# Mutating a nanobody against a Trm112 family protein

The target is a small Trm112 family protein from Rhodanobacteraceae. Its binding site combines a helix, the loop after it, some strand residues and a long loop near the C-terminus.

Target sequence: MDQRLLSLLRCPASQAPLRPLRRDELDALNRTIAAGTATLADGQPWRTPLQAALITEDRARVYRIEDGIPVMLADQAIPTIGLDGPGDA

Starting nanobody: QVQLQESGGGLVQAGGSLRLSCAASGRTSSDLTMGWFRQAPGKEREFVTAINGIFGKTNYADSVKGRFTISRDNAKNTAYLQMNSLKPEDTAVYYCAGSANLNALREEEFDYWGQGTQVTVSS

Predicted starting complex, target first:
């Protein structure tokens, strides 16, 4: 991804800046995806291993990159911890 | 298979501080979400805080925000709960919990539990 384009991206939910996941972070996330324990913000499970992803600088949300294109939609993020508490939308 | 052991509980005066530890053994805890729950006498067990094992993101119950801090030391497979400005309402058995779910927060999402450690805050 173009570094200048990356620097312009902002989290659609929080406006936080984004950075690429490091290799160790991506590998760990992919273990969670393989175990079936990763969930999108809209509640849908995500089960496809990732080749690349972006994370907010505050580490709250991960955004997938599909075919070189970031999926910059708040409900398609992978939250790194519960955002609104148990059972809340 | 993960086993969790809490330590650091005890009796403390209101306004005081305690630090709880939760040592994990068995499967590595580096990927687990680690959390703390508490149960006061006659009440249901309630969420206190959690920390994501991969990204280190934290979440706190409103009743403890600004007073409690969760952290972890991956080299020791240990999560910590620093409790400051303690109140009599914080008196409870504190349980360490662990989950393989990336963003676990609800009690039913935690698969591994310690035996609990008593915290008593006197006025």
């Amino acid at each position: 991804m173009d570094q200048r384009l990356l620097s312009l991206l902002r989290c659609p939910a929080s406006q936080a800046p984004l950075r690429p996941l490091r290799r160790d972070e991506l590998d760990a996330l992919n273990r969670t995806i393989a175990a079936g324990t990763a969930t999108l913000a809209d509640g849908q499970p995500w089960r496809t291993p990732l080749q690349a992803a972006l994370i907010t600088e505050d580490r709250a949300r991960v955004y997938r990159i599909e075919d070189g294109i970031p999926v910059m939609l708040a409900d398609q993020a992978i939250p790194t911890i519960g955002l609104d508490g148990p059972g809340d939308a | 298979q993960v086993q969790l052991q809490e330590s650091g509980g005890g009796l403390v005066q209101a306004g005081g501080s305690l630090r709880l530890s939760c040592a994990a053994s068995g499967r590595t805890s580096s990927d687990l979400t680690m959390g703390w729950f508490r149960q006061a006498p006659g009440k249901e067990r309630e969420f206190v805080t959690a920390i994501n094992g991969i990204f280190g993101k934290t979440n706190y119950a409103d009743s403890v925000k600004g007073r409690f801090t969760i952290s972890r030391d991956n080299a020791k497979n240990t999560a910590y709960l620093q409790m400051n400005s303690l109140k009599p309402e914080d008196t409870a058995v504190y349980y360490c919990a662990g989950s393989a779910n990336l963003n676990a927060l609800r009690e039913e999402e935690f698969d591994y539990w310690g035996q609990g450690t008593q915290v008593t805050v006197s006025s």

Numbering is sequential along each chain, without an antibody scheme. All structures and effects here were computed, with outcomes based on how a model rated each predicted interface, and nothing was measured. Each variant was built on and compared with the reference, the best design up to that point.

## K57S

K57S, in CDR2, was predicted to boost binding and became the reference. The lysine had hydrogen-bonded to the target's D58 backbone and lain against A60 and I81. Serine kept the I81 contact and bonded instead to target T80, including its backbone. A short hydroxyl side chain appears well suited to this close approach.

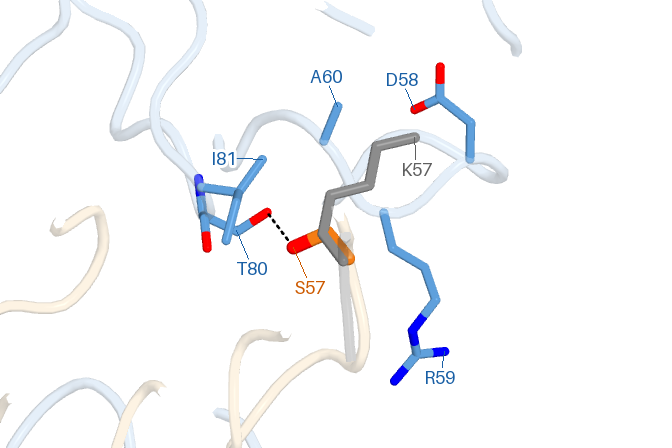
K57S near target D58, T80 and I81, with the old side chain gray, the new one orange and target residues blue. In every panel, a dashed line is a polar contact in that particular model; the description keeps to bonds found in a majority of the models.

## A100L/N101K/L105T

Predicted binding was about the same with A100L/N101K/L105T, so the reference stayed. The contacts of these CDR3 positions also changed little: L100 kept the backbone hydrogen bond to target T37, K101 grazed T37 and T39, and T105 rested on G82 as leucine had.

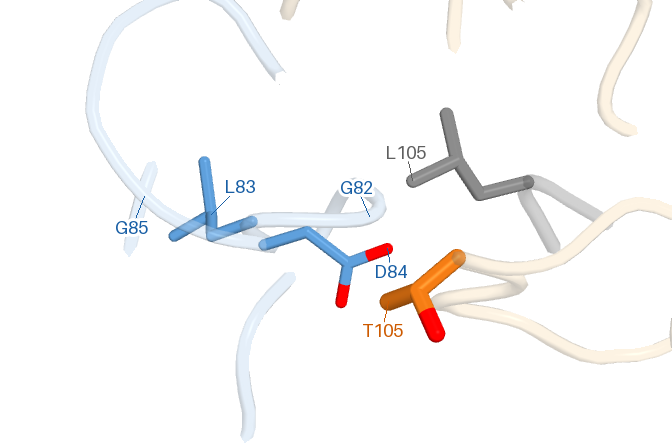
L105T beside target G82 through G85.

## A100L/A104P

A100L/A104P gave higher predicted affinity and was carried forward. Both new side chains only brushed the target, at T37 and G82 respectively. Binder L102 gained contact with target A38, while backbone hydrogen bonds to T37 and G82 disappeared. Proline may have stiffened CDR3 in a useful shape, but the contacts offer no clear explanation.

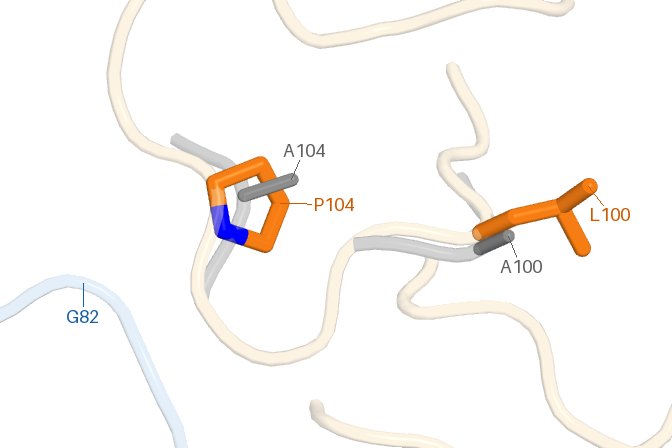
A100L/A104P, shown with target G82.

## N101D/N103R/R106Q

N101D/N103R/R106Q was predicted to diminish binding sharply and was dropped. Binder N103 had hydrogen-bonded to the backbones of target T39 and P79, whereas arginine reached to L40. D101 loosened the contact with target T37, and Q106 only skimmed L83. Losing asparagine's compact bridge between target loops may have contributed.

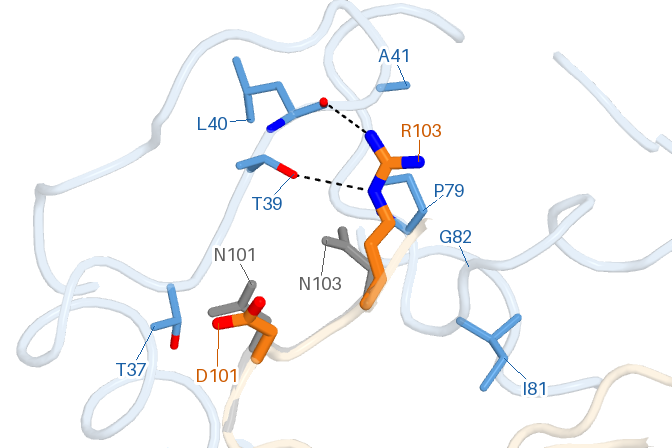
N103R and N101D near target T37, T39, L40 and P79.

## N101K/L105S

Predicted binding was stronger with N101K/L105S, which became the reference. K101 stayed against target T37 and added a hydrogen bond to T39. S105 gave up leucine's contact with target D84 and lightly touched G85, P86 and D88. A small polar residue may suit that acidic stretch, though the mutations were not tested separately.

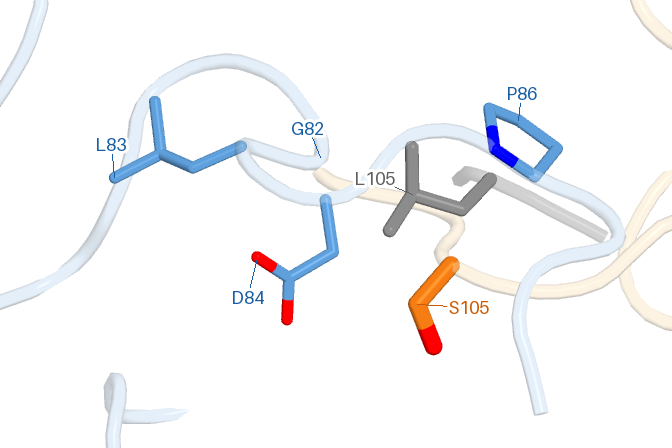
L105S alongside target G82, D84 and P86.

## S57N/L100F

S57N/L100F had much lower predicted affinity and was set aside. N57 still bonded to target T80, but its backbone partner switched from T80 to R59. F100 lost the backbone hydrogen bond to target T37, and binder N103 lost its bond to the T39 backbone. Either substitution could have disturbed the fit.

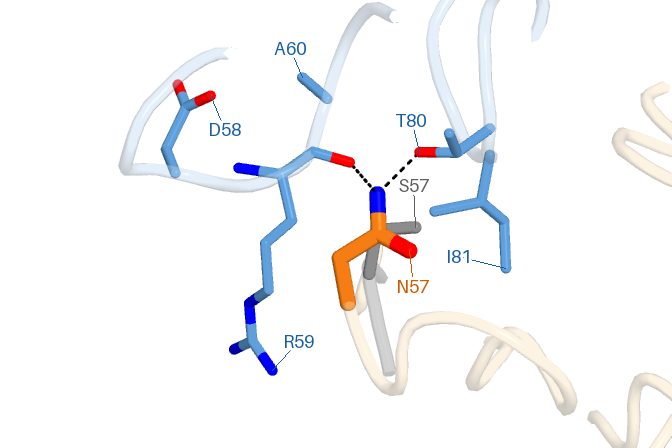
S57N between target R59, T80 and I81.

## L102V/N103I

L102V/N103I was predicted to be very damaging and was not kept. Binder L102 had nestled against target T32 and A38 and shared a backbone hydrogen bond with T37, but the shorter valine only grazed A28 and T32. I103 touched target T80 and I81 yet lacked asparagine's polar bonds. The whole nanobody shifted, suggesting that this pair helps position it.

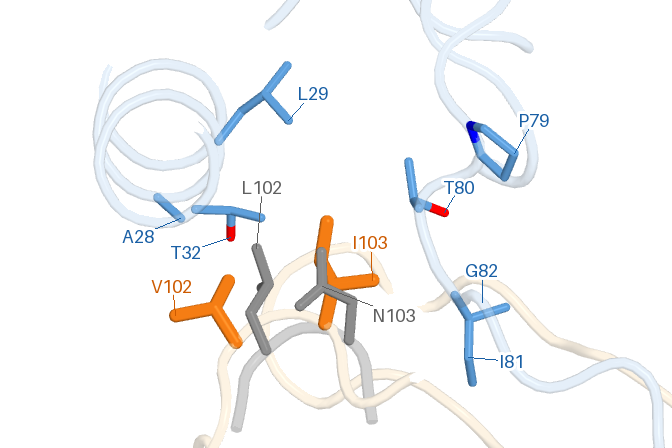
L102V/N103I near target A28, T32, T80 and I81, with the old binder laid onto the new pose.

## N52L/P104T

With N52L/P104T, predicted binding was far weaker, and the reference stood. The model could not place this variant confidently, so its contacts are unknown. Leucine cannot reproduce the side-chain hydrogen bonding available to binder N52, which had bonded to the target's T80 backbone, and threonine lacks proline's rigidity.

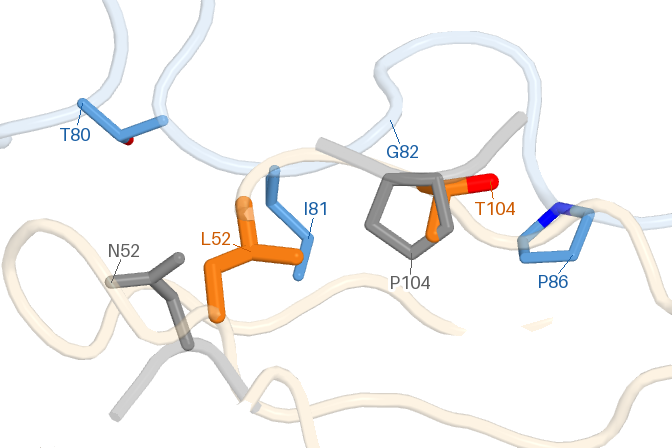
N52L/P104T near target T80, G82 and P86, overlaid on the reference pose.

## N103W/F110I

N103W/F110I lowered predicted affinity greatly and was discarded. Tryptophan lay against target P79, I81 and G82 and bonded to T39, but asparagine's bonds to the target backbone were gone. I110 lost phenylalanine's contact with target P86, a typical partner for an aromatic ring. Both losses may have mattered.

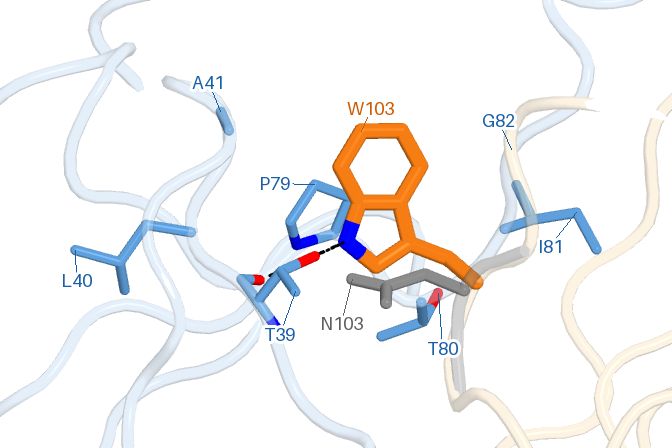
N103W among target T39, P79, I81 and G82.

## N103S

N103S was predicted to be tolerated, with no clear gain, so asparagine stayed. Serine kept the hydrogen bond to the target's P79 backbone and sat against P79, T80 and I81. The bond to target T39 was apparently dispensable with this small polar replacement.

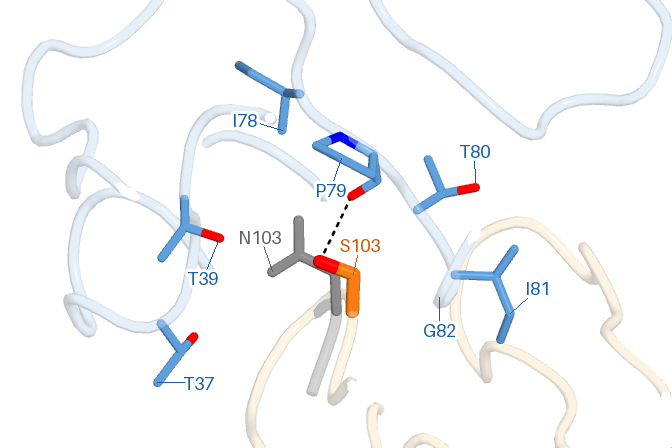
N103S near target T39, P79, T80 and I81.

## L102S/N103S/P104I

Predicted binding fell steeply for L102S/N103S/P104I, which was dropped. S102 retained the contacts with target T32 and T37 but lost A38, and S103 no longer bonded to P79. I104 gained a backbone hydrogen bond with target G82. Since N103S alone had been neutral, losing the leucine, the proline or both was the likelier cause.

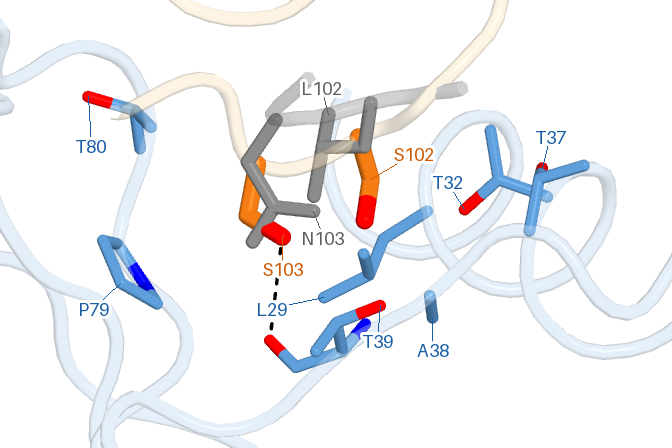
L102S and N103S near target T32, T37, A38 and P79.

## S57W/P104I/R106I

S57W/P104I/R106I was predicted to diminish binding severely and was not adopted. No reliable pose emerged. Binder P104 and R106 had only brushed the target around P86, while S57 had bonded to T80. Tryptophan may have been too bulky there, though the CDR3 changes could also have been responsible.

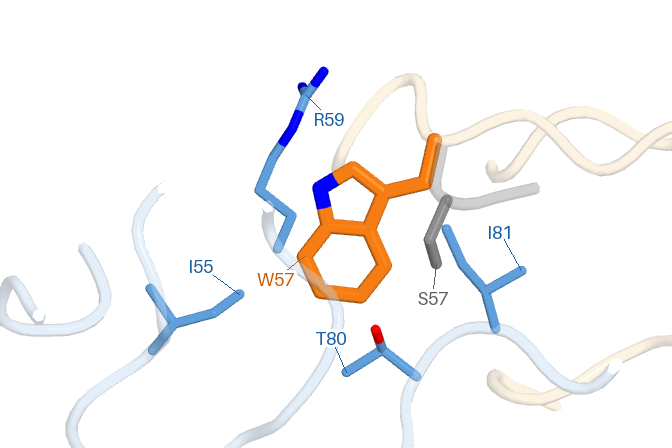
S57W beside target I55, R59, T80 and I81.

## N52I/I54L/N59L

N52I/I54L/N59L gave far lower predicted affinity and an uncertain pose, leaving the reference in place. Binder N52 and N59 had hydrogen-bonded to the backbones of target T80 and G82, and I54 had touched A28. Putting hydrocarbon in place of both amides plausibly left target backbone groups without partners.

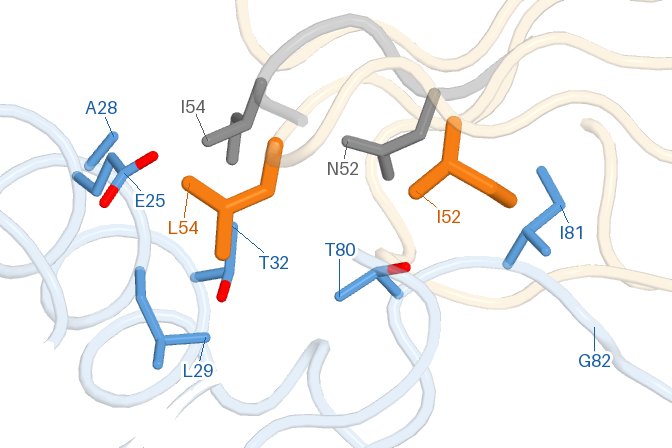
I54L and N52I near target A28 and T80, superimposed on the reference pose.

## L102D

L102D alone was predicted to be highly damaging and was rejected. The model found no convincing placement. Leucine had fitted against target T32 and A38, and tucking a carboxylate there would probably cost water contacts without supplying an opposite charge. This isolated position 102 as a sensitive one.

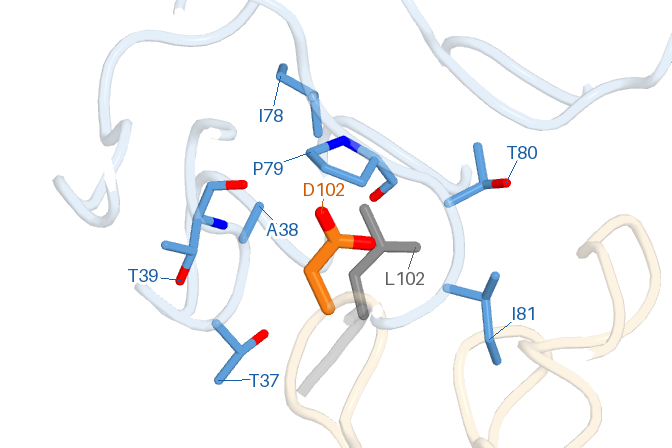
L102D near target T37, A38 and T80, laid onto the reference pose.

## S57F/N103S

Predicted binding was much weaker for S57F/N103S, which had no trustworthy pose and was not kept. Because N103S was tolerated alone, this pointed to S57F. A rigid ring cannot replace serine's hydroxyl bonds to target T80 and may crowd the spot beside I81.

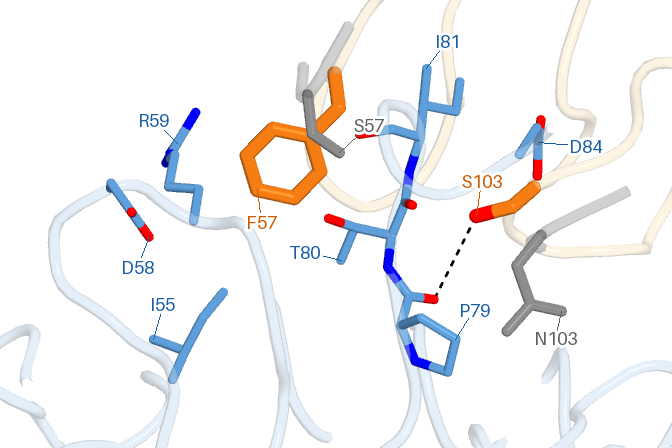
S57F/N103S around target R59, P79, T80 and I81.

## S57V/T58L

S57V/T58L also cut predicted affinity heavily, with no dependable pose, and was dropped. Binder T58 had only skimmed target I81. Valine is fairly small but has no hydroxyl to offer target T80, so polarity may matter at 57, although T58L could share the blame.

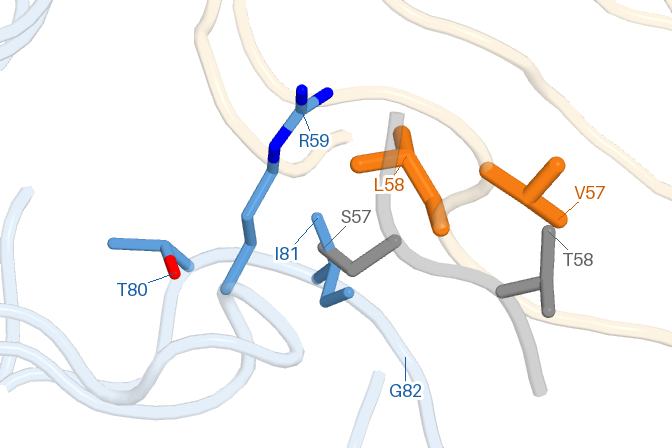
S57V/T58L next to target T80, I81 and G82.

## D31N/N52S/K101Y

D31N/N52S/K101Y was predicted to be advantageous and became the reference. N31, in CDR1, gave up the salt bridge with target R31, and S52 only lightly touched T80 and I81. Y101 lay against target T37 without lysine's bond to T39. Binder L102 gained contact with target T80, but the contacts do not readily explain the improvement.

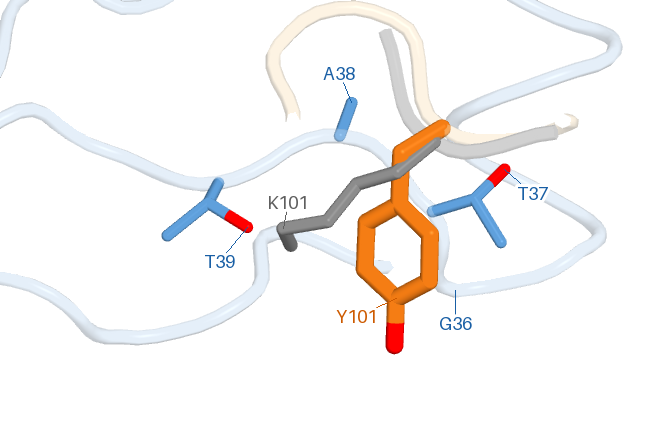
K101Y beside target G36 through T39.

## The resulting design

That variant was the best overall, with a confidently modelled interface and far stronger predicted binding than the start. It carried D31N/N52S/K57S/A100L/N101Y/A104P/L105S.

Final nanobody: QVQLQESGGGLVQAGGSLRLSCAASGRTSSNLTMGWFRQAPGKEREFVTAISGIFGSTNYADSVKGRFTISRDNAKNTAYLQMNSLKPEDTAVYYCAGSLYLNPSREEEFDYWGQGTQVTVSS

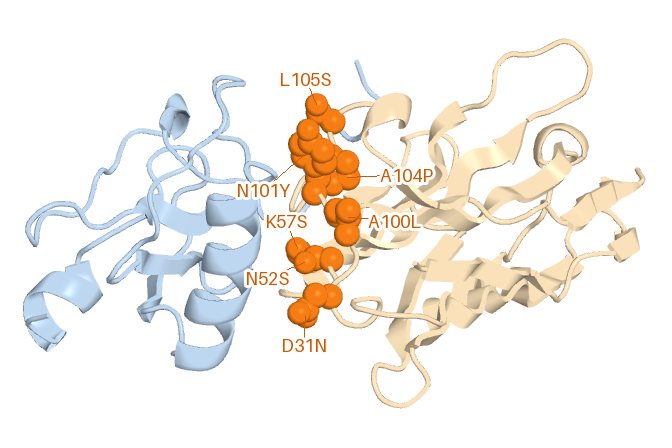
The final complex, with the target pale blue, the binder pale orange and side chains that differ from the start as orange spheres.

## What this target wants

The predictions favored a binder that gripped the target's T37–T39 and P79–L83 loops together. In CDR3, that meant leucine at 102 against target T32, A38 and T80, and a small polar residue at 103, asparagine or serine, bonding to the P79 backbone. Binder L100 and L102 made backbone hydrogen bonds to target T37, with Y101 resting against it. Proline at 104 and serine at 105 arrived in improved variants, though neither was tested alone.

In CDR2, the predictions favored serine at 57 for target T80. Small polar residues at 52 and 59 accompanied the better designs, whereas the salt bridge from binder position 31 was expendable. Binder F55, never mutated, covered target L21, E25, I55 and T80, and binder F37, F47 and F110 surrounded target P86.

The modelled results argue most directly against aspartate at 102 and an aromatic ring at 57. Evidence from combined mutations also discourages shrinking L102, replacing P104, putting large or nonpolar residues at 103, and making 52, 57 or 59 hydrophobic.